Designing an antibody Fv against a bacterial antibiotic biosynthesis monooxygenase

The surface that the Fv covered on this antibiotic biosynthesis monooxygenase spanned a helical stretch, a loop and a neighbouring strand. It was rich in acidic side chains, with nonpolar ones among them.

Target sequence: MAKRVTAVARVRARAGAEERVKRACLALVAPSRGEAGCLNYDLHQSADDPALFLFYENWESREDLERHLESKHSVQFDESTAGLLAEPEEVTFWEKLG

Starting Fv: VH: QVQLQESGPGLVKPSETLSLTCTVSGGSIKIFLIRWGWIRQPPGKGLEWIGSISSFGTTSYNPSLKSRVTISVDTSKNQFSLKMNSMTAADTAVYYCAREDYVIYGGRLDRNSLYVAYWGQGTLVTVSS VL: QSALTQPPSVSGAPGQRVAISCTGSSANIGGGNYVHWYQQLPRTAPKLLIYGNNKRPSGVPDRFSGSQSGTSASLVITGLQPEDEADYFCQSFQGSGRRLVFGTGTKVTVL

The predicted pose of the binder on its target:
Amino acid sequence: MAKRVTAVARVRARAGAEERVKRACLALVAPSRGEAGCLNYDLHQSADDPALFLFYENWESREDLERHLESKHSVQFDESTAGLLAEPEEVTFWEKLG
Amino acid sequence: QVQLQESGPGLVKPSETLSLTCTVSGGSIKIFLIRWGWIRQPPGKGLEWIGSISSFGTTSYNPSLKSRVTISVDTSKNQFSLKMNSMTAADTAVYYCAREDYVIYGGRLDRNSLYVAYWGQGTLVTVSS
Amino acid sequence: QSALTQPPSVSGAPGQRVAISCTGSSANIGGGNYVHWYQQLPRTAPKLLIYGNNKRPSGVPDRFSGSQSGTSASLVITGLQPEDEADYFCQSFQGSGRRLVFGTGTKVTVL
Repeated sequence: MAKRVTAVARVRARAGAEERVKRACLALVAPSRGEAGCLNYDLHQSADDPALFLFYENWESREDLERHLESKHSVQFDESTAGLLAEPEEVTFWEKLG
Repeated sequence: QVQLQESGPGLVKPSETLSLTCTVSGGSIKIFLIRWGWIRQPPGKGLEWIGSISSFGTTSYNPSLKSRVTISVDTSKNQFSLKMNSMTAADTAVYYCAREDYVIYGGRLDRNSLYVAYWGQGTLVTVSS
Repeated sequence: QSALTQPPSVSGAPGQRVAISCTGSSANIGGGNYVHWYQQLPRTAPKLLIYGNNKRPSGVPDRFSGSQSGTSASLVITGLQPEDEADYFCQSFQGSGRRLVFGTGTKVTVL
């Protein structure tokens, strides 16, 4: 049985690019929710920093998550945000304990 | 400890198809967030990335070669392969198989970070009539 | 037709410092894309030298260092030694982080 995985992705826009990055992040939500193995895909904006965005995601397997990271819409996100991020997008992986 | 070894013909006739296999030893080919790639180097020249494949079959290709390249993976044999159609003299090169890793720092993955962690020894493929 | 340009050659005497540039654009080096470096000794496969702009894998001497600024990157070799005579390639990305692109290559000659 495949083991479920939680992913947390952190995206920080450069000064002046906040709205463009927000739109690019929002564009990921519907296609990602439609992927096989996606349990949830939720976009957040930091309460304290309007340039910081966070995805909270749960996937049926690591294989499903890896397929998502290589999907057409993920590639389009990378291309549309090229030059707009203050730092590289960070992804961390978690196992739900409770 | 992971080792990559190319195998296949060293001589290919023009217009024919090149078929190379990379055998992975010292570890499984089925690893989370690892891509398996092919890179070539014409004699005396630089490096050209051909493409890569994940362990579950997702490919990425160099757009200039995409129309004639297929990369596949066979996890049961711990191998991945390159097929390149319509070979010409310009395709004469040393072909390397490769393992591509992401930069991971403190448990965090940086998305735009793939690098070639391990290279095969390379195999010379000559296209000659 | 690499998007990443390196000088064709650099040279130095033993003990000297040499620097190798890797010049790109916002579509490859700039904007959060990493630069990696490979050393290729004569008649051998390349091997990883620097990754993540400035990180050395185990076994690579600290006389090798990398940096990135704007749309360019640099590999510096201090205390140049005869065994450093090799070809050096930078690598970054074309478009997405899954399309690797290599620099044009630099031959380092030790005088």

All structures and binding effects described here were computed, and none was measured. Numbering is sequential along each chain; binder residues carry the prefix VH or VL, and all others belong to the target.

At the start, VH F32, VH L33 and VH F56 surrounded E66, while CDR-H3 ran along the target from P88 to F93. Each mutant was made from the current lead, initially the starting Fv, and compared with it.

1. VH R111→L, in CDR-H3, reduced predicted binding. The arginine had formed salt bridges with D78 and E89, a hydrogen bond to the backbone of L69 and a main-chain hydrogen bond with E89. Leucine cannot supply those polar side-chain contacts, which may have mattered, but the mutant could not be placed reliably on the target.

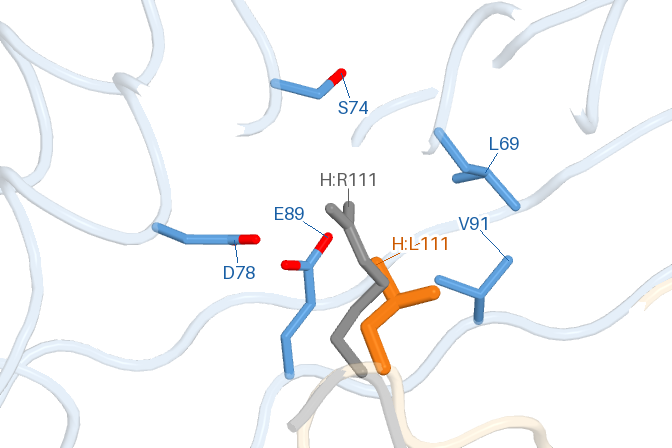
VH R111→L, with the old side chain gray, the new one orange and target residues including L69, D78 and E89 blue. Dashes in these pictures mark polar contacts in a single prediction; a bond that most other predictions lack is treated as absent in the text.

2. With VH R111→I, predicted binding was essentially unchanged, and the lead stayed. Isoleucine gave up both salt bridges but kept the main-chain bond with E89 and rested against E89 and V91. Elsewhere, VL G30 gained a hydrogen bond to R14 and VL R98 reached V75, while VH F56 left R67. A charge at this position was evidently not indispensable, perhaps because the new contacts compensated.

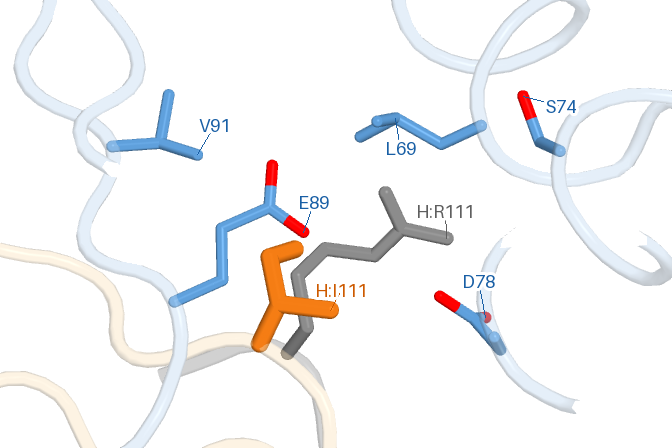
VH R111→I beside target L69, D78, E89 and V91.

3. VH G107→A together with VL G32→E left predicted affinity about level, and neither was kept. The alanine in CDR-H3, like the glycine, only grazed the strand. In CDR-L1, where glycine had brushed P88, glutamate hydrogen-bonded to the backbone of G83 and lay against L85. VL R98 exchanged its bond to L69 for contact with V75.

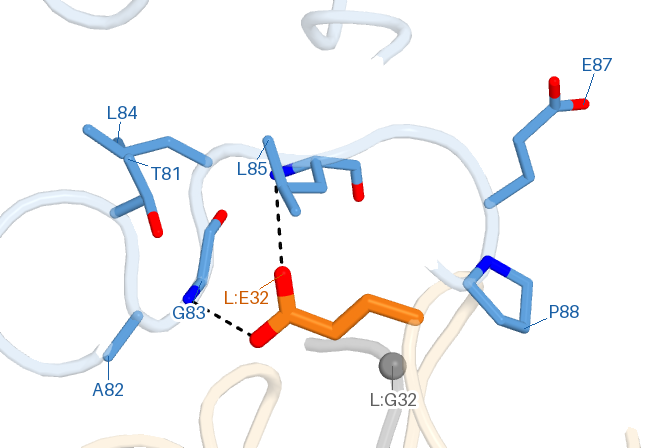
VL G32→E with target G83, L85 and P88.

4. The VH R111→P mutant was expected to be a weaker binder. It gave no dependable model of the complex. Proline lacks both arginine's charge and a backbone NH, and it constrains the loop, so it plausibly disturbed the main-chain pairing with E89.

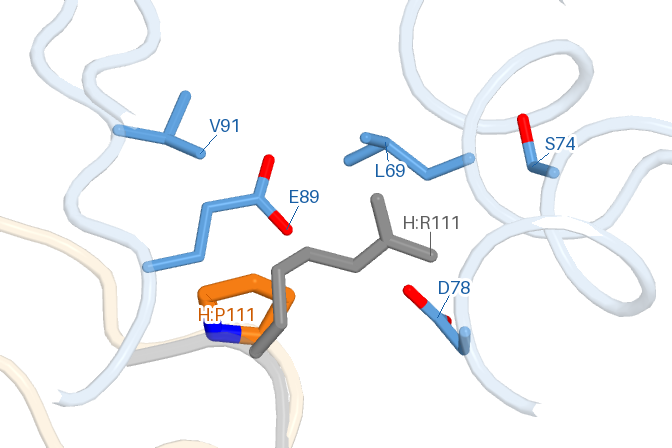
VH R111→P near target D78, E89 and V91.

5. Combining VH R111→V with VL Y34→W made predicted affinity far lower. The arginine's salt bridges were removed, and a bulkier ring replaced the CDR-L1 tyrosine that had leaned on P88. The new arrangement was too uncertain to interpret, and the loss could not be assigned to either change alone.

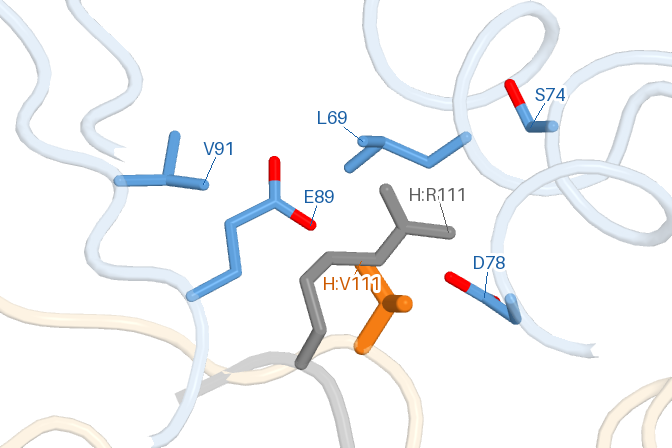
VH R111→V with target L69, D78 and E89.

6. For VH T58→P with VH Y102→I, predicted binding was reduced. The CDR-H2 threonine had rested on E70, whereas the CDR-H3 tyrosine had no lasting contact with the target. Either change might have altered a loop's shape, but without a trustworthy pose the cause remained open.

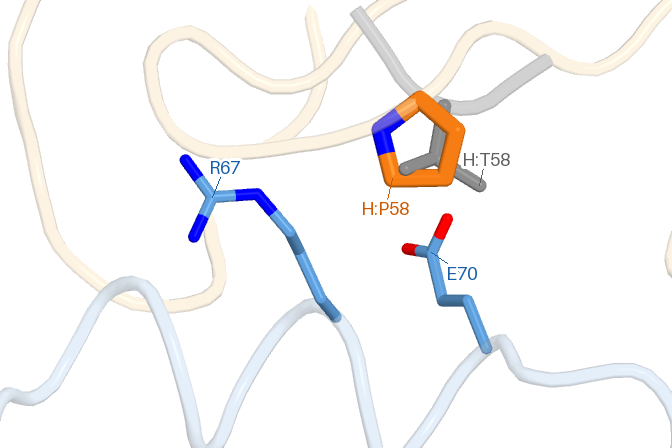
VH T58→P beside target R67 and E70.

7. VL R99→K, in CDR-L3, made no clear difference to predicted binding and was not retained. Neither side chain engaged the target consistently, and the positive charge was conserved, which probably explains the neutral result.

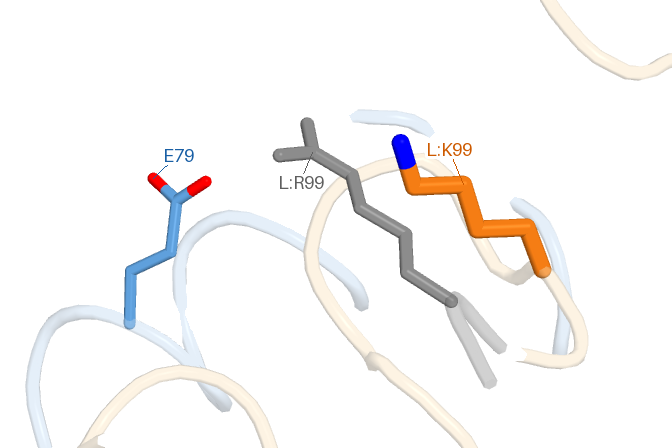
VL R99→K with target E79.

8. A mutant carrying VH N112→Q and VL G32→N was expected to bind about as well as the current lead. Both original residues had only skimmed the target. The longer glutamine hydrogen-bonded to D78, and the new asparagine bonded to the backbone of L85 while touching E87 and P88. VL R98 again traded L69 for V75. Exposed hydrogen bonds replace bonds to water, which may be why they added little; neither change was kept.

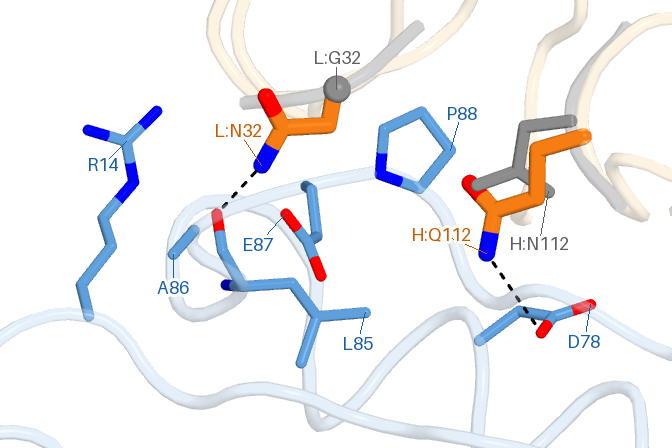
VL G32→N and VH N112→Q among target D78, L85, E87 and P88.

9. Predicted affinity was far lower with VH R111→N. Asparagine is neutral and too short to reproduce arginine's reach to D78 and E89, and it lacks the nonpolar bulk of isoleucine. It may therefore have offered neither kind of contact, although no reliable pose was available to check this.

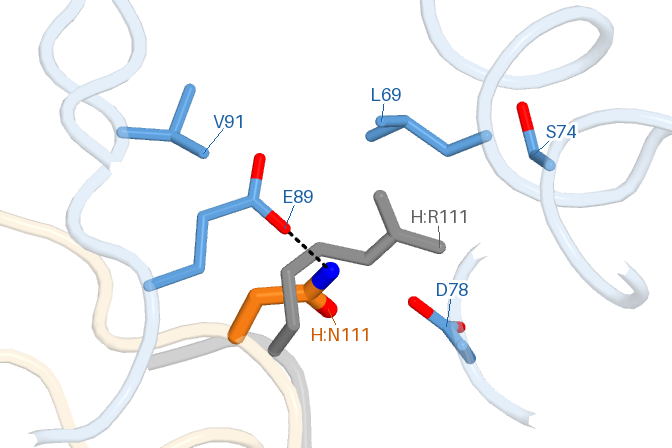
VH R111→N near target D78, E89 and V91.

10. VL G95→L improved predicted binding, and this mutant became the current lead. The CDR-L3 glycine had made no stable contact, whereas leucine lay against D78. Even an acidic residue offers carbon atoms to pack against, and covering them probably helped. VL R98 also gained contact with V75, as it had in several neutral mutants, while packing was lost between VH L109 and V91 and between VL Y34 and P88.

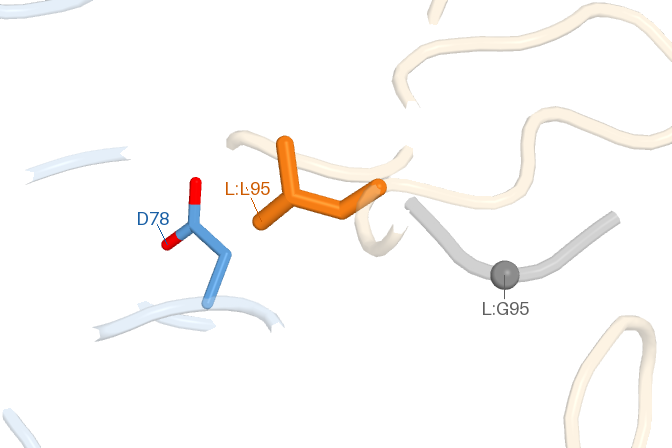
VL G95→L beside target D78, with the old binder superimposed on the new pose.

11. VH R111→L, now on the lead carrying VL L95, lowered predicted affinity and was dropped. Leucine preserved the packing against E89 and V91 that arginine made in this lead, but lost both salt bridges and the main-chain bond with E89. At E70, a hydrogen bond from VH T58 appeared and a salt bridge from VL R98 disappeared. Since the tolerated isoleucine had kept the main-chain bond, backbone pairing may have been what separated the two isomers.

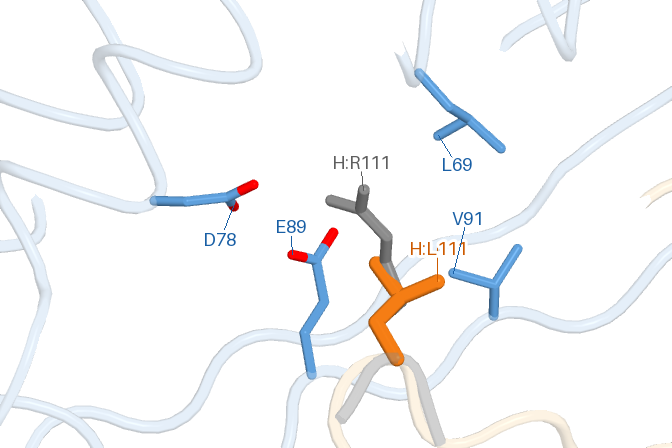
VH R111→L with target L69, D78, E89 and V91.

12. The VH S55→R mutant was expected to be a stronger binder and took over as the current lead. The CDR-H2 serine had not engaged the target steadily, but arginine reached E66 and formed a salt bridge, a likely benefit on this acidic helix. VH S54 and VH T58 gained hydrogen bonds to E70, which lost its salt bridges with VH R35 and VL R98. VH L109 regained V91, and VH F32 lost contact with L65.

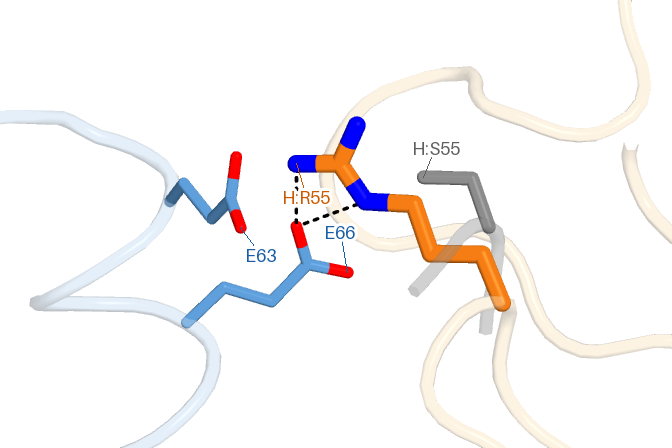
VH S55→R beside target E63 and E66.

13. With VH D110→I and VL G31→A, predicted affinity was higher, and both changes were carried forward. The CDR-H3 aspartate had sat at the fringe of E89 and E90, whereas isoleucine packed against P88 and E90. This probably relieved repulsion between like charges and added nonpolar contact. The CDR-L1 alanine only brushed R14, and VH R35 recovered its salt bridge with E70. Neither change was tested alone, so their shares of the gain remained unknown.

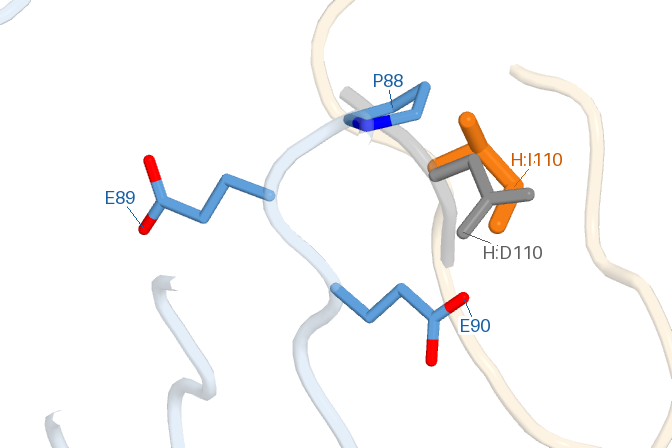
VH D110→I with target P88, E89 and E90.

14. After VH I104→F, in CDR-H3, predicted binding was about the same, so the lead stood. Phenylalanine reached F93, where isoleucine had made no persistent contact. The contacts did not explain why this extra packing brought no clear gain.

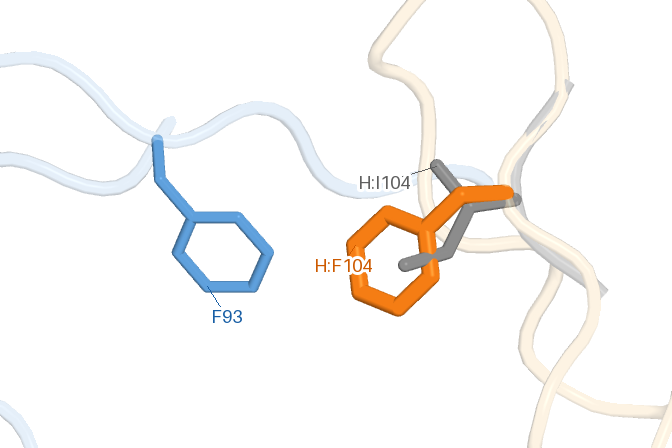
VH I104→F beside target F93.

15. VH S60→Y left predicted affinity roughly unchanged and was not adopted. The CDR-H2 serine had no regular partner on the target, and tyrosine made only a glancing contact with E70, while VH R35 lost its salt bridge there. The position was probably too peripheral for the ring to add much.

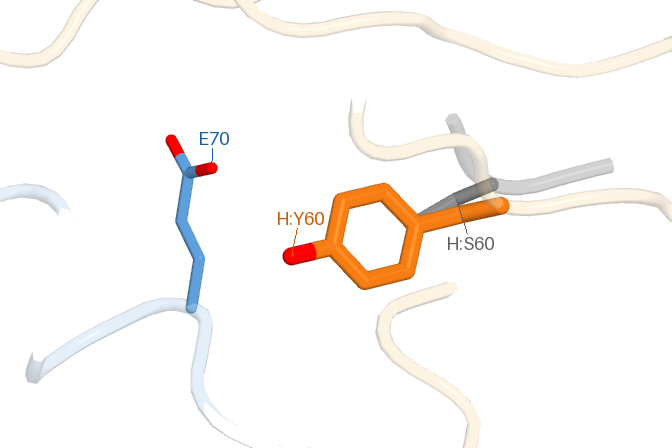
VH S60→Y near target E70.

The best design overall was mutant 13, which carried VH S55→R, VH D110→I, VL G31→A and VL G95→L. It was expected to be a far stronger binder than the starting Fv, and its interface was modelled with confidence.

Final Fv: VH: QVQLQESGPGLVKPSETLSLTCTVSGGSIKIFLIRWGWIRQPPGKGLEWIGSISRFGTTSYNPSLKSRVTISVDTSKNQFSLKMNSMTAADTAVYYCAREDYVIYGGRLIRNSLYVAYWGQGTLVTVSS VL: QSALTQPPSVSGAPGQRVAISCTGSSANIGAGNYVHWYQQLPRTAPKLLIYGNNKRPSGVPDRFSGSQSGTSASLVITGLQPEDEADYFCQSFQLSGRRLVFGTGTKVTVL

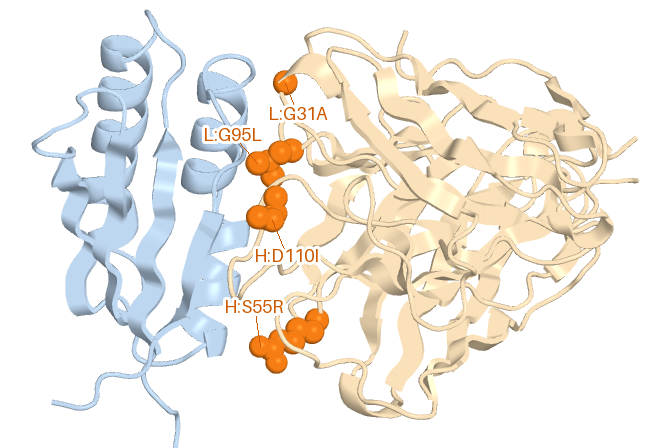
The whole final complex, with the target pale blue, the binder pale orange and side chains that differ from the start as orange spheres.

For this target, the predictions favored a binder that met acidic residues with arginines and covered the surface around them with nonpolar side chains. On the helical side, VH R55 paired with E66, VH R35 with E70 and VL R98 with D78. Small hydroxyl side chains at VH 54 and VH 58 bonded to E70, while VH F32, VH L33, VH F56 and VL L95 supplied packing. Along the loop and strand, the favored design had arginines at VH 108 and VH 111, aliphatic residues at VH 109 and VH 110, and main-chain bonds to E89 and V91.

The predictions argued against leucine, proline or asparagine at VH 111, where isoleucine was the only tested replacement tolerated, and more tentatively against an acidic side chain facing E89 and E90. They also disfavored VH V111 with VL W34, and VH P58 with VH I102. Extra hydrogen bonds from VL 32 and aromatic rings at VH 60 or VH 104 brought no clear predicted benefit.